The target was muconolactone Delta-isomerase from Actinomycetes: MARFAVRMEVDLPADMDPDAKADLLAREKAWSQQWQRSGEWVSIWRCVGEYANLSIFEVRDNEQLHEILWGLPLFPYMTMQVTPLATHPSDIHA

The starting antibody Fv, numbered sequentially along each chain, was: VH: EVQLVESGGGLVQPGGSLRLSCAASGFTSSYGDSTWVRQAPGKGLEWIGYINGVDGKTYYASWAKSRSTISRDTSKNTVYLQMGSLRAEDMAVYYCARDTSELPYVPYAWGQGTTVTVSS VL: AIRMTQSPSSFSASTGDRVTITCQASESASIGLSWYQQKPGKAPKLLIYYIDNLLSGVPSRFSGSGSGTDFTLTISSLQPEDFATYYCAQLYIYPSPQWVFGGGTKVEIK

Folding the sequences together gives this model.
């Protein structure tokens, strides 16, 4: 298993049709929630004051992370920063 | 009540083409994703292609890609399938199906299908 | 290529029997599994979405379970109207949208 932190910042067009936007957001939510239920999308947090989230993933490999991120309906409107994570020696739960 | 109605089936000759329509009614939004699926007599369900309801991008099964076109007319809430170079193995019932924003990624609504017969 | 292997392909059963149908996906990169019922001459009808959510109006004798690549549809006590063909299906989004159906399971009257 490989662990990653991913920061996703969203910038939607101001003139997007409201019904198209609602459909995209509904699909984005469903996609994320399925991967959360299956365990690969471990946690998702609102970045305070920003239209962005910080998420933790535990996936099989880089390819699986790419599949999850690429499949997001909002992917074309996102800027992402991917940070690979390792076990830290100060972690009392390791 | 959501409804899909396929039309345009019938008898075609080998090497000919078909153009099927899928008219939708009762949906709260025209942005649902649509798929075409076929079923040969006594066989299982076979995916043909997919059209994204928001951006209109189309995707096809590898066997269908070279001879199929899916399109839409959002003003009529209608999706189309055009397929050329028809052969006997293309004889099937053709279904359209659509998801909704309330149940994404799962085709909830299915039409009753339209039958395409390919003769000599 | 992504495949859904559904088993058994057919079987005979009696009213009241507990029926179990399985579906195995070759890959787990999917949005979640759905189950459809199809009667002769009719379109498929959705029973279960996102693995285990029963669609409103579907009898409670139907249930879904599973995770990863292994999924199950169960009918707790088969009724006369349940003799039909059942399909599992998943949508794979990456690298591009692809619907994948199982081969179907025909449930026949014994």
């Amino acid at each position: 298993m490989a662990r990653f932190a991913v920061r996703m910042e969203v910038d939607l067009p101001a003139d997007m049709d409201p019904d198209a936007k609602a459909d995209l957001l509904a699909r984005e939510k469903a996609w994320s929630q399925q991967w959360q239920r299956s365990g690969e999308w471990v946690s998702i947090w609102r970045c305070v004051g920003e239209y962005a989230n910080l998420s933790i993933f535990e996936v099989r490999d880089n390819e699986q992370l790419h599949e999850i991120l690429w499949g997001l309906p909002l992917f074309p409107y996102m800027t992402m920063q991917v940070t690979p994570l390792a076990t830290h020696p100060s972690d009392i739960h390791a | 009540e959501v409804q899909l109605v396929e039309s345009g089936g019938g008898l075609v000759q080998p090497g000919g083409s078909l153009r099927l329509s899928c008219a939708a009614s009762g949906f709260t939004s025209s942005y649902g994703d649509s798929t075409w699926v076929r079923q040969a007599p006594g066989k299982g369900l076979e995916w043909i292609g997919y059209i994204n309801g928001v951006d209109g991008k189309t995707y096809y099964a590898s066997w269908a890609k070279s001879r199929s076109t899916i399109s839409r007319d959002t003003s009529k809430n209608t999706v189309y399938l055009q397929m050329g170079s028809l052969r006997a193995e293309d004889m099937a019932v053709y279904y359209c199906a659509r998801d909704t924003s309330e149940l994404p990624y799962v085709p909830y609504a299915w039409g009753q299908g339209t039958t395409v017969t390919v003769s000599s | 290529a992504i495949r859904m292997t559904q088993s058994p392909s057919s079987f005979s059963a009696s009213t009241g029997d507990r029926v179990t149908i399985t579906c195995q996906a070759s890959e787990s990169a999917s949005i979640g599994l759905s189950w459809y019922q199809q009667k002769p001459g009719k379109a498929p009808k959705l029973l279960i979405y996102y693995i285990d959510n029963l669609l409103s109006g579907v009898p409670s004798r139907f249930s879904g379970s599973g995770s990863g690549t292994d999924f199950t549809l169960t009918i707790s006590s088969l009724q006369p109207e349940d003799f039909a063909t059942y399909y599992c299906a998943q949508l794979y989004i990456y690298p591009s949208p692809q619907w994948v159906f199982g081969g179907g399971t025909k449930v026949e009257i014994k």

All structures were computer models of the target with the binder, and the outcomes drawn from them were predictions, not measurements.

The first candidate carried H:S101N in CDR-H3 (H: and L: mark the binder's heavy and light chains, and target residues have no prefix). H:Ser101 had formed a hydrogen bond with Asp23. The candidate ranked about level with the starting design, which remained the parent sequence. The asparagine only grazed Ala22, Asp23 and Ala26, suggesting that the serine's hydrogen bond contributed little.

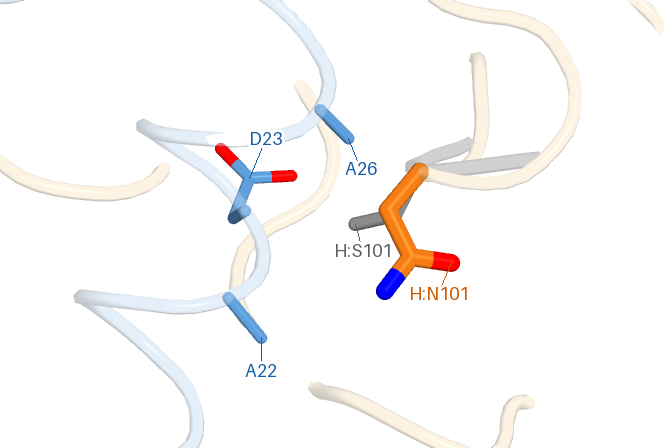
H:S101N near Ala22, Asp23 and Ala26, with the old side chain in gray, the new one in orange and target residues in blue. The close-ups each come from a single predicted structure, whose polar contacts are dashed; the description keeps to bonds found in a majority of the models.

H:G32A added a methyl group to a CDR-H1 glycine that lay in marginal contact with Arg27. Predicted affinity fell. The alanine was just as peripheral, but CDR-H3 lost the hydrogen bonds from H:Ser101 to Asp23 and from H:Tyr105 to the Arg27 backbone, along with the packing of H:Pro104 against Ala26. Glycine may have allowed a backbone shape or a close fit between loops that alanine could not.

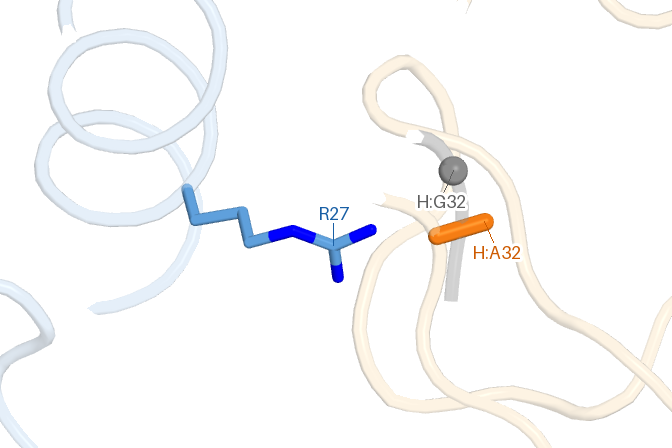
H:G32A beside Arg27 of the target.

In CDR-L3, L:P95Y replaced a proline that brushed Trp70. This candidate underperformed the parent sequence in silico. The tyrosine made only a glancing contact with Glu63, and neighboring L:Tyr94 no longer rested against His66 and Trp70. The rigid proline had probably helped to hold that neighbor in place.

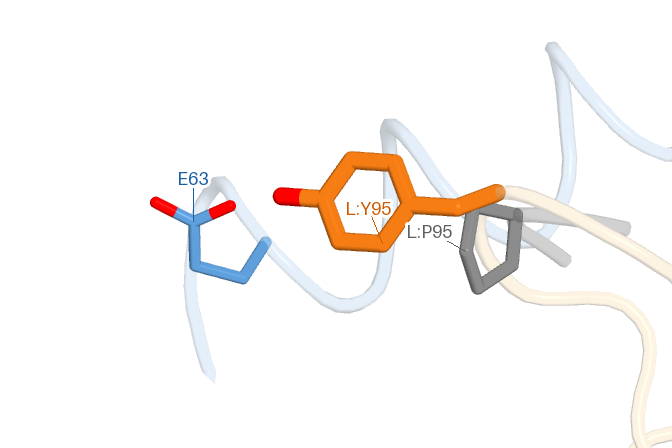
L:P95Y with Glu63 of the target.

The next candidate combined H:Y105L in CDR-H3 with L:S28A in CDR-L1. H:Tyr105 had lain against Arg27, Ala30 and Trp31 and hydrogen-bonded to the Arg27 backbone, whereas L:Ser28 had no consistent target contact. Computed binding went down sharply. The variant could not be placed on the target with confidence, so its contacts were unknown. Loss of the broad aromatic ring seemed the likelier cause, although the mutations were not tested separately.

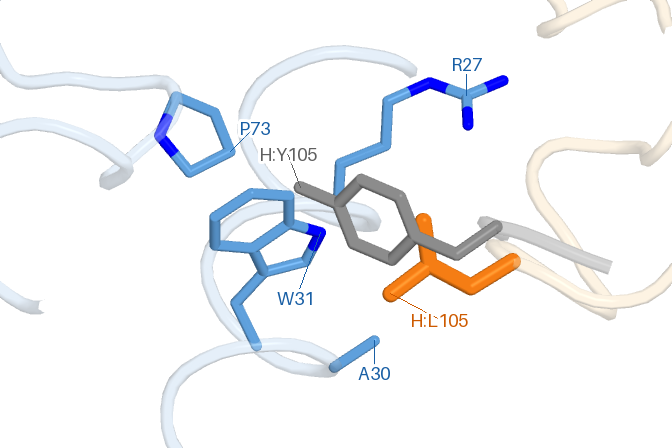
H:Y105L with Arg27, Ala30, Trp31 and Pro73.

H:P107A altered a CDR-H3 proline that made no sustained contact with the target. The candidate ranked better and became the parent sequence. The alanine also stayed clear of the target, while H:Pro104 lost its packing against Ala26 and H:Tyr105 lost both its Ala30 contact and its bond to the Arg27 backbone. These changes did not explain the gain. Removing the proline's backbone constraint may have let the loop settle more favorably.

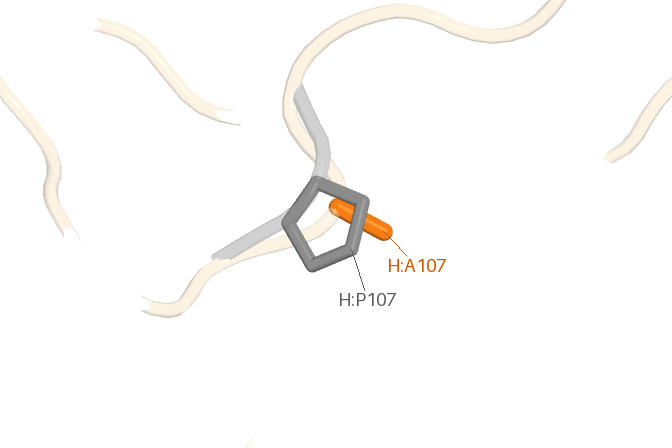
H:P107A with the old binder laid onto the new pose and no target residue close enough to be drawn.

H:D33R reversed the charge of a CDR-H1 aspartate that formed a salt bridge with Arg27. Predicted affinity fell steeply, and no reliable bound arrangement emerged. The mutation presumably replaced an attraction with a repulsion, while also crowding a longer side chain into the space beside the target's arginine.

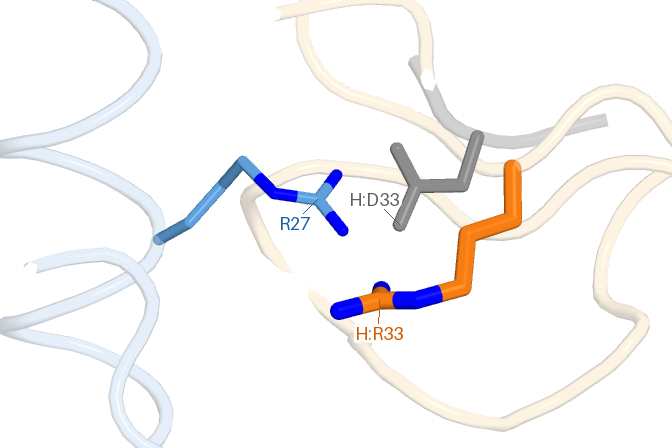
H:D33R beside Arg27, with the variant laid onto the earlier design's pose.

In CDR-L1, L:I31L exchanged an isoleucine nestled against Trp31 and Trp35 for its isomer. The candidate ranked worse than the parent sequence. The leucine contacted Gln34 in place of the two tryptophans. Because size and hydrophobicity were essentially preserved, the position of the side-chain branch probably determined the fit against these rings.

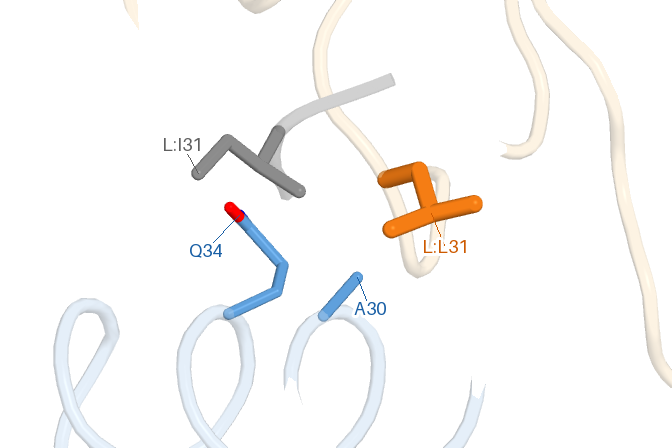
L:I31L near Ala30 and Gln34, with the old binder laid onto the new pose.

H:Y31F in CDR-H1 was paired with H:S101W in CDR-H3. H:Tyr31 had hydrogen-bonded to Asp17 and covered Asp19, Ala20 and Asp23, while H:Ser101 by now only skimmed Asp23, Ala26, Arg27 and Ala30. The pair underperformed by a wide margin in silico. The phenylalanine lay against all of the tyrosine's partners but lacked the hydroxyl needed for the hydrogen bond, and the tryptophan leaned on Ala26. The missing bond, the added bulk beside the target helix, or both could have been responsible.

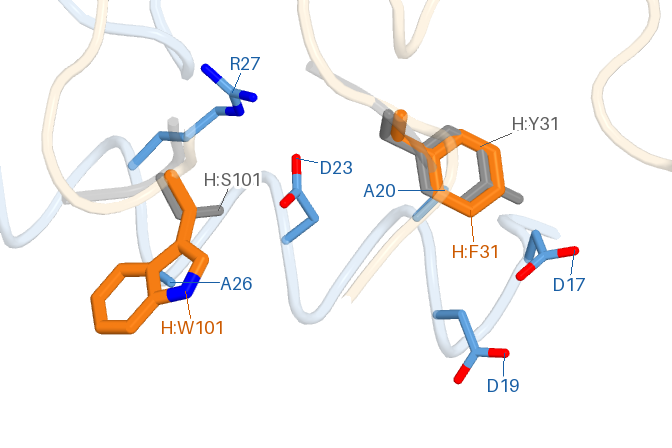
H:Y31F and H:S101W with Asp17, Asp19, Ala20, Asp23, Ala26 and Arg27.

L:Y50G removed a CDR-L2 side chain that rested on Gln34. Computed binding was essentially unchanged, and the parent sequence was kept. The glycine had no lasting target contact, but L:Ser30 gained packing and a backbone hydrogen bond with Glu67. Either the tyrosine contributed little or the new contacts offset its loss.

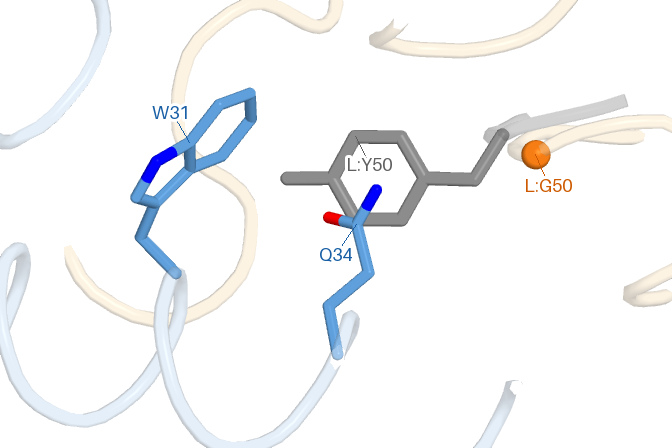
L:Y50G near Trp31 and Gln34.

Another candidate joined H:Y31R with L:S28Y. In the parent sequence, H:Tyr31 bonded to Asp17 and lay over Asp19, Ala20 and Asp23, and L:Ser28 hydrogen-bonded to Arg60. The combination ranked worse. The arginine formed a salt bridge with Asp17 and kept the contacts with Ala20 and Asp23, but not Asp19. The new tyrosine met Arg60 and Gln64, hydrogen-bonding to the latter, and L:Ser30 gained contact with Glu67. A flexible arginine may have been a poor substitute for the heavy-chain ring, but neither mutation could be blamed individually.

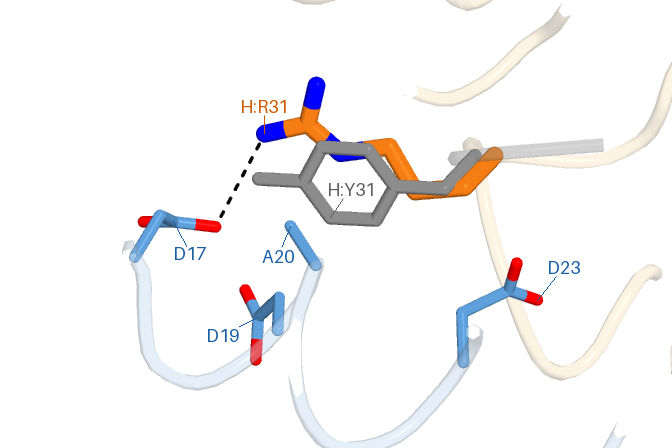
H:Y31R with Asp17, Asp19, Ala20 and Asp23.

L:Y94H changed the CDR-L3 tyrosine that sat against His66 and Trp70. Computed binding went down. The histidine retained Trp70 but lost His66, and a new contact between L:Ser30 and Glu67 evidently did not compensate. The smaller, more polar ring probably could not span both target side chains.

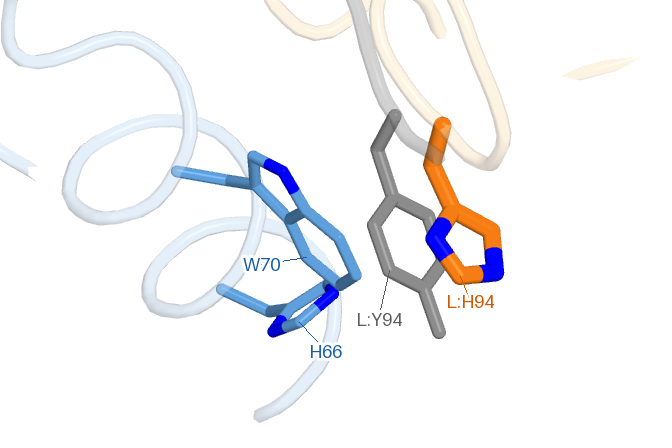
L:Y94H beside His66 and Trp70.

H:Y31L was a single mutation of the tyrosine that bonded to Asp17 and covered Asp19, Ala20 and Asp23. It ranked far worse than the parent sequence. The leucine reached only Asp19 and Ala20. Taken with the phenylalanine and arginine candidates, this suggested that the site favored a flat ring bearing a hydrogen-bond donor, although only the leucine isolated the position.

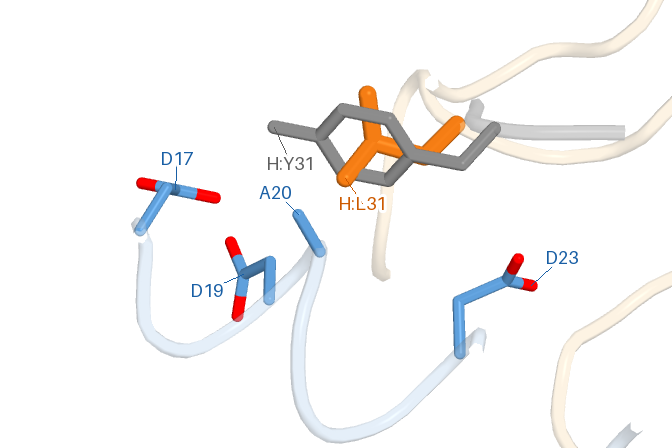
H:Y31L with Asp17, Asp19, Ala20 and Asp23.

L:I93F and L:S96D were introduced together in CDR-L3, where L:Ile93 had lightly touched Trp70 and Gly71 and L:Ser96 had no regular target partner. Predicted affinity rose, and both mutations entered the parent sequence. The phenylalanine fitted against Trp31, Glu67, Trp70 and Gly71, with backbone hydrogen bonds to Glu67 and Trp70, while the aspartate stayed out of contact. In CDR-L1, L:Ser28 gained a backbone hydrogen bond to Arg60 and a hydrogen bond to Asp61, and L:Ala29 met Glu63. The larger ring plausibly filled space that isoleucine had left open, but an indirect contribution from the aspartate could not be excluded.

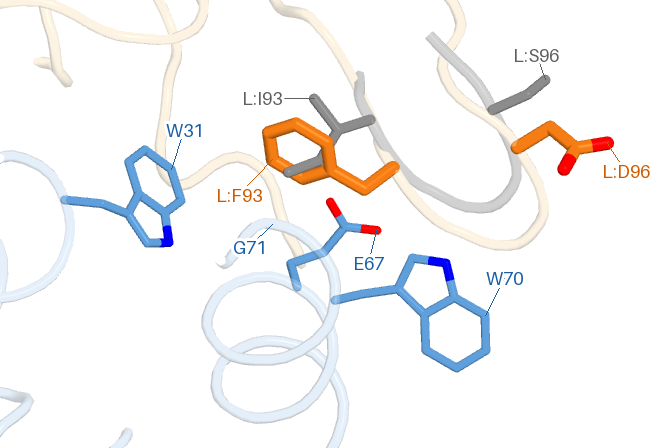
L:I93F and L:S96D with Trp31, Glu67, Trp70 and Gly71.

L:S28P then replaced the CDR-L1 serine that held those bonds to Arg60 and Asp61. The candidate outperformed the parent sequence in silico and took its place. The proline gave up both bonds and packed against Arg60. Elsewhere, H:Pro104 gained contact with Trp31, L:Ile31 with Gln34 and H:Tyr105 with Pro73, while packing was lost between H:Tyr105 and Gly71 and between L:Ala29 and both Glu63 and Glu67. Proline may have stiffened the loop in a useful shape and slightly reseated the Fv.

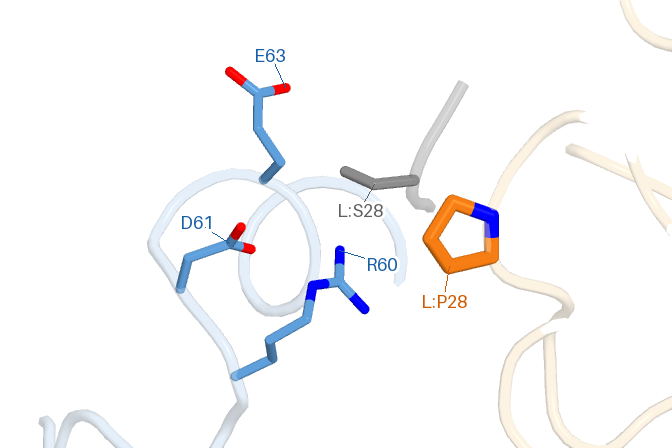
L:S28P near Arg60, Asp61 and Glu63.

H:S29T and H:G32R were combined in CDR-H1, where the serine hydrogen-bonded to Asp23 and the glycine scarcely reached Arg27. Predicted affinity fell. The threonine kept only a faint contact with Asp23, while the arginine formed a salt bridge with it. As with H:G32A, losing the glycine may have strained the loop, though the loss of the serine's bond could also have mattered.

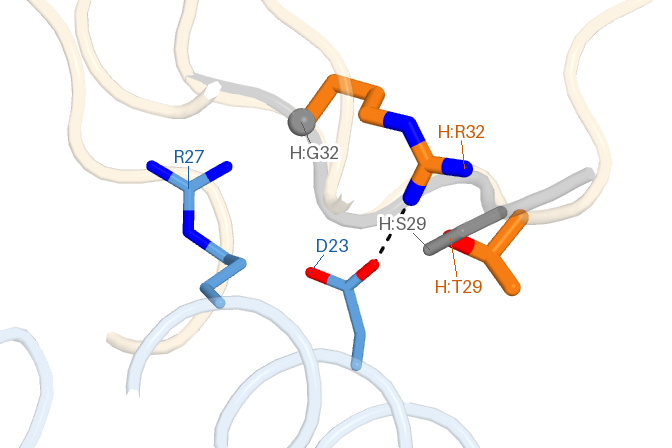
H:S29T and H:G32R with Asp23 and Arg27.

H:P104F substituted an aromatic residue for the CDR-H3 proline seated against Arg27, Ala30 and Trp31. Computed binding went down markedly. The phenylalanine touched the same residues, and H:Ser101 regained its bond to Asp23, but contacts were lost between H:Val54 and Leu24, H:Tyr105 and Pro73, and L:Phe93 and Trp31. The bulky ring probably acted as a wedge where the compact proline had let the surrounding loops approach closely.

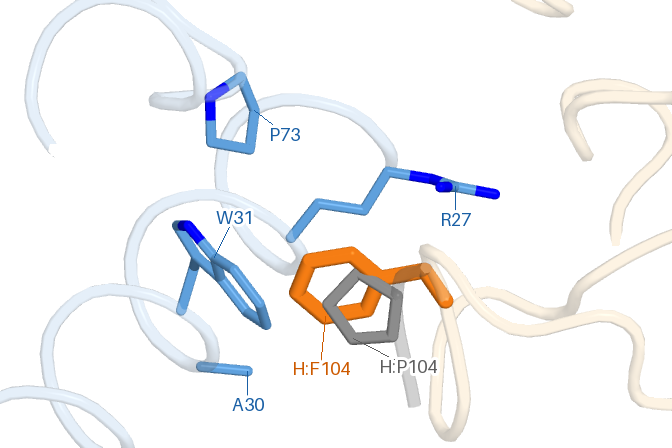
H:P104F with Arg27, Ala30, Trp31 and Pro73.

The best design overall carried H:P107A, L:S28P, L:I93F and L:S96D. It ranked far better than the starting design, and its interface was predicted with confidence.

Its sequence was: VH: EVQLVESGGGLVQPGGSLRLSCAASGFTSSYGDSTWVRQAPGKGLEWIGYINGVDGKTYYASWAKSRSTISRDTSKNTVYLQMGSLRAEDMAVYYCARDTSELPYVAYAWGQGTTVTVSS VL: AIRMTQSPSSFSASTGDRVTITCQASEPASIGLSWYQQKPGKAPKLLIYYIDNLLSGVPSRFSGSGSGTDFTLTISSLQPEDFATYYCAQLYFYPDPQWVFGGGTKVEIK

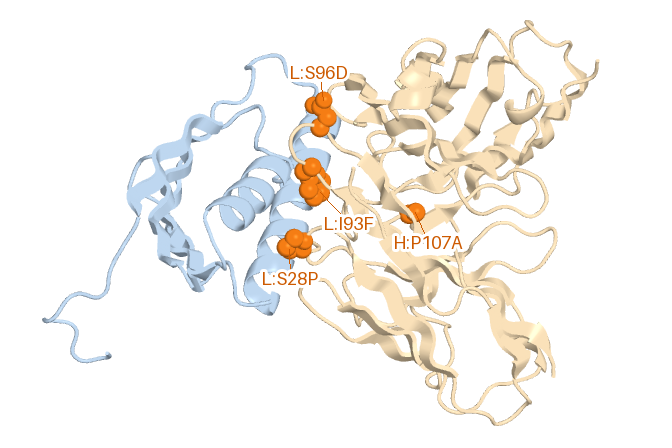
The whole final complex, with the target in pale blue, the binder in pale orange and the side chains that differ from the start as orange spheres.

Taken together, the predictions favored a binder that matched polar partners to the target's charged stretch from Asp17 to Arg27 and closely fitting nonpolar side chains to its tryptophans. On the charged side, H:Tyr31 supplied a ring over Asp19, Ala20 and Asp23 and a hydrogen bond to Asp17. H:Ser29 bonded to Asp23, acidic H:Asp99 paired with Arg27, and H:Val54 covered nearby Leu24. Around Trp31, Trp35 and Trp70, the models preferred a compact H:Pro104, a beta-branched L:Ile31 and aromatic rings at H:Tyr105, L:Phe93 and L:Tyr94, although the phenylalanine was introduced only alongside L:Asp96. Loop shape appeared to matter too, with proline preferred at L:28 and L:95, glycine at H:32 and alanine at H:107. The predictions argued against a positive charge at H:33 facing Arg27, added bulk at H:32 or H:104, and replacement of the tyrosines at H:31, H:105 and L:94.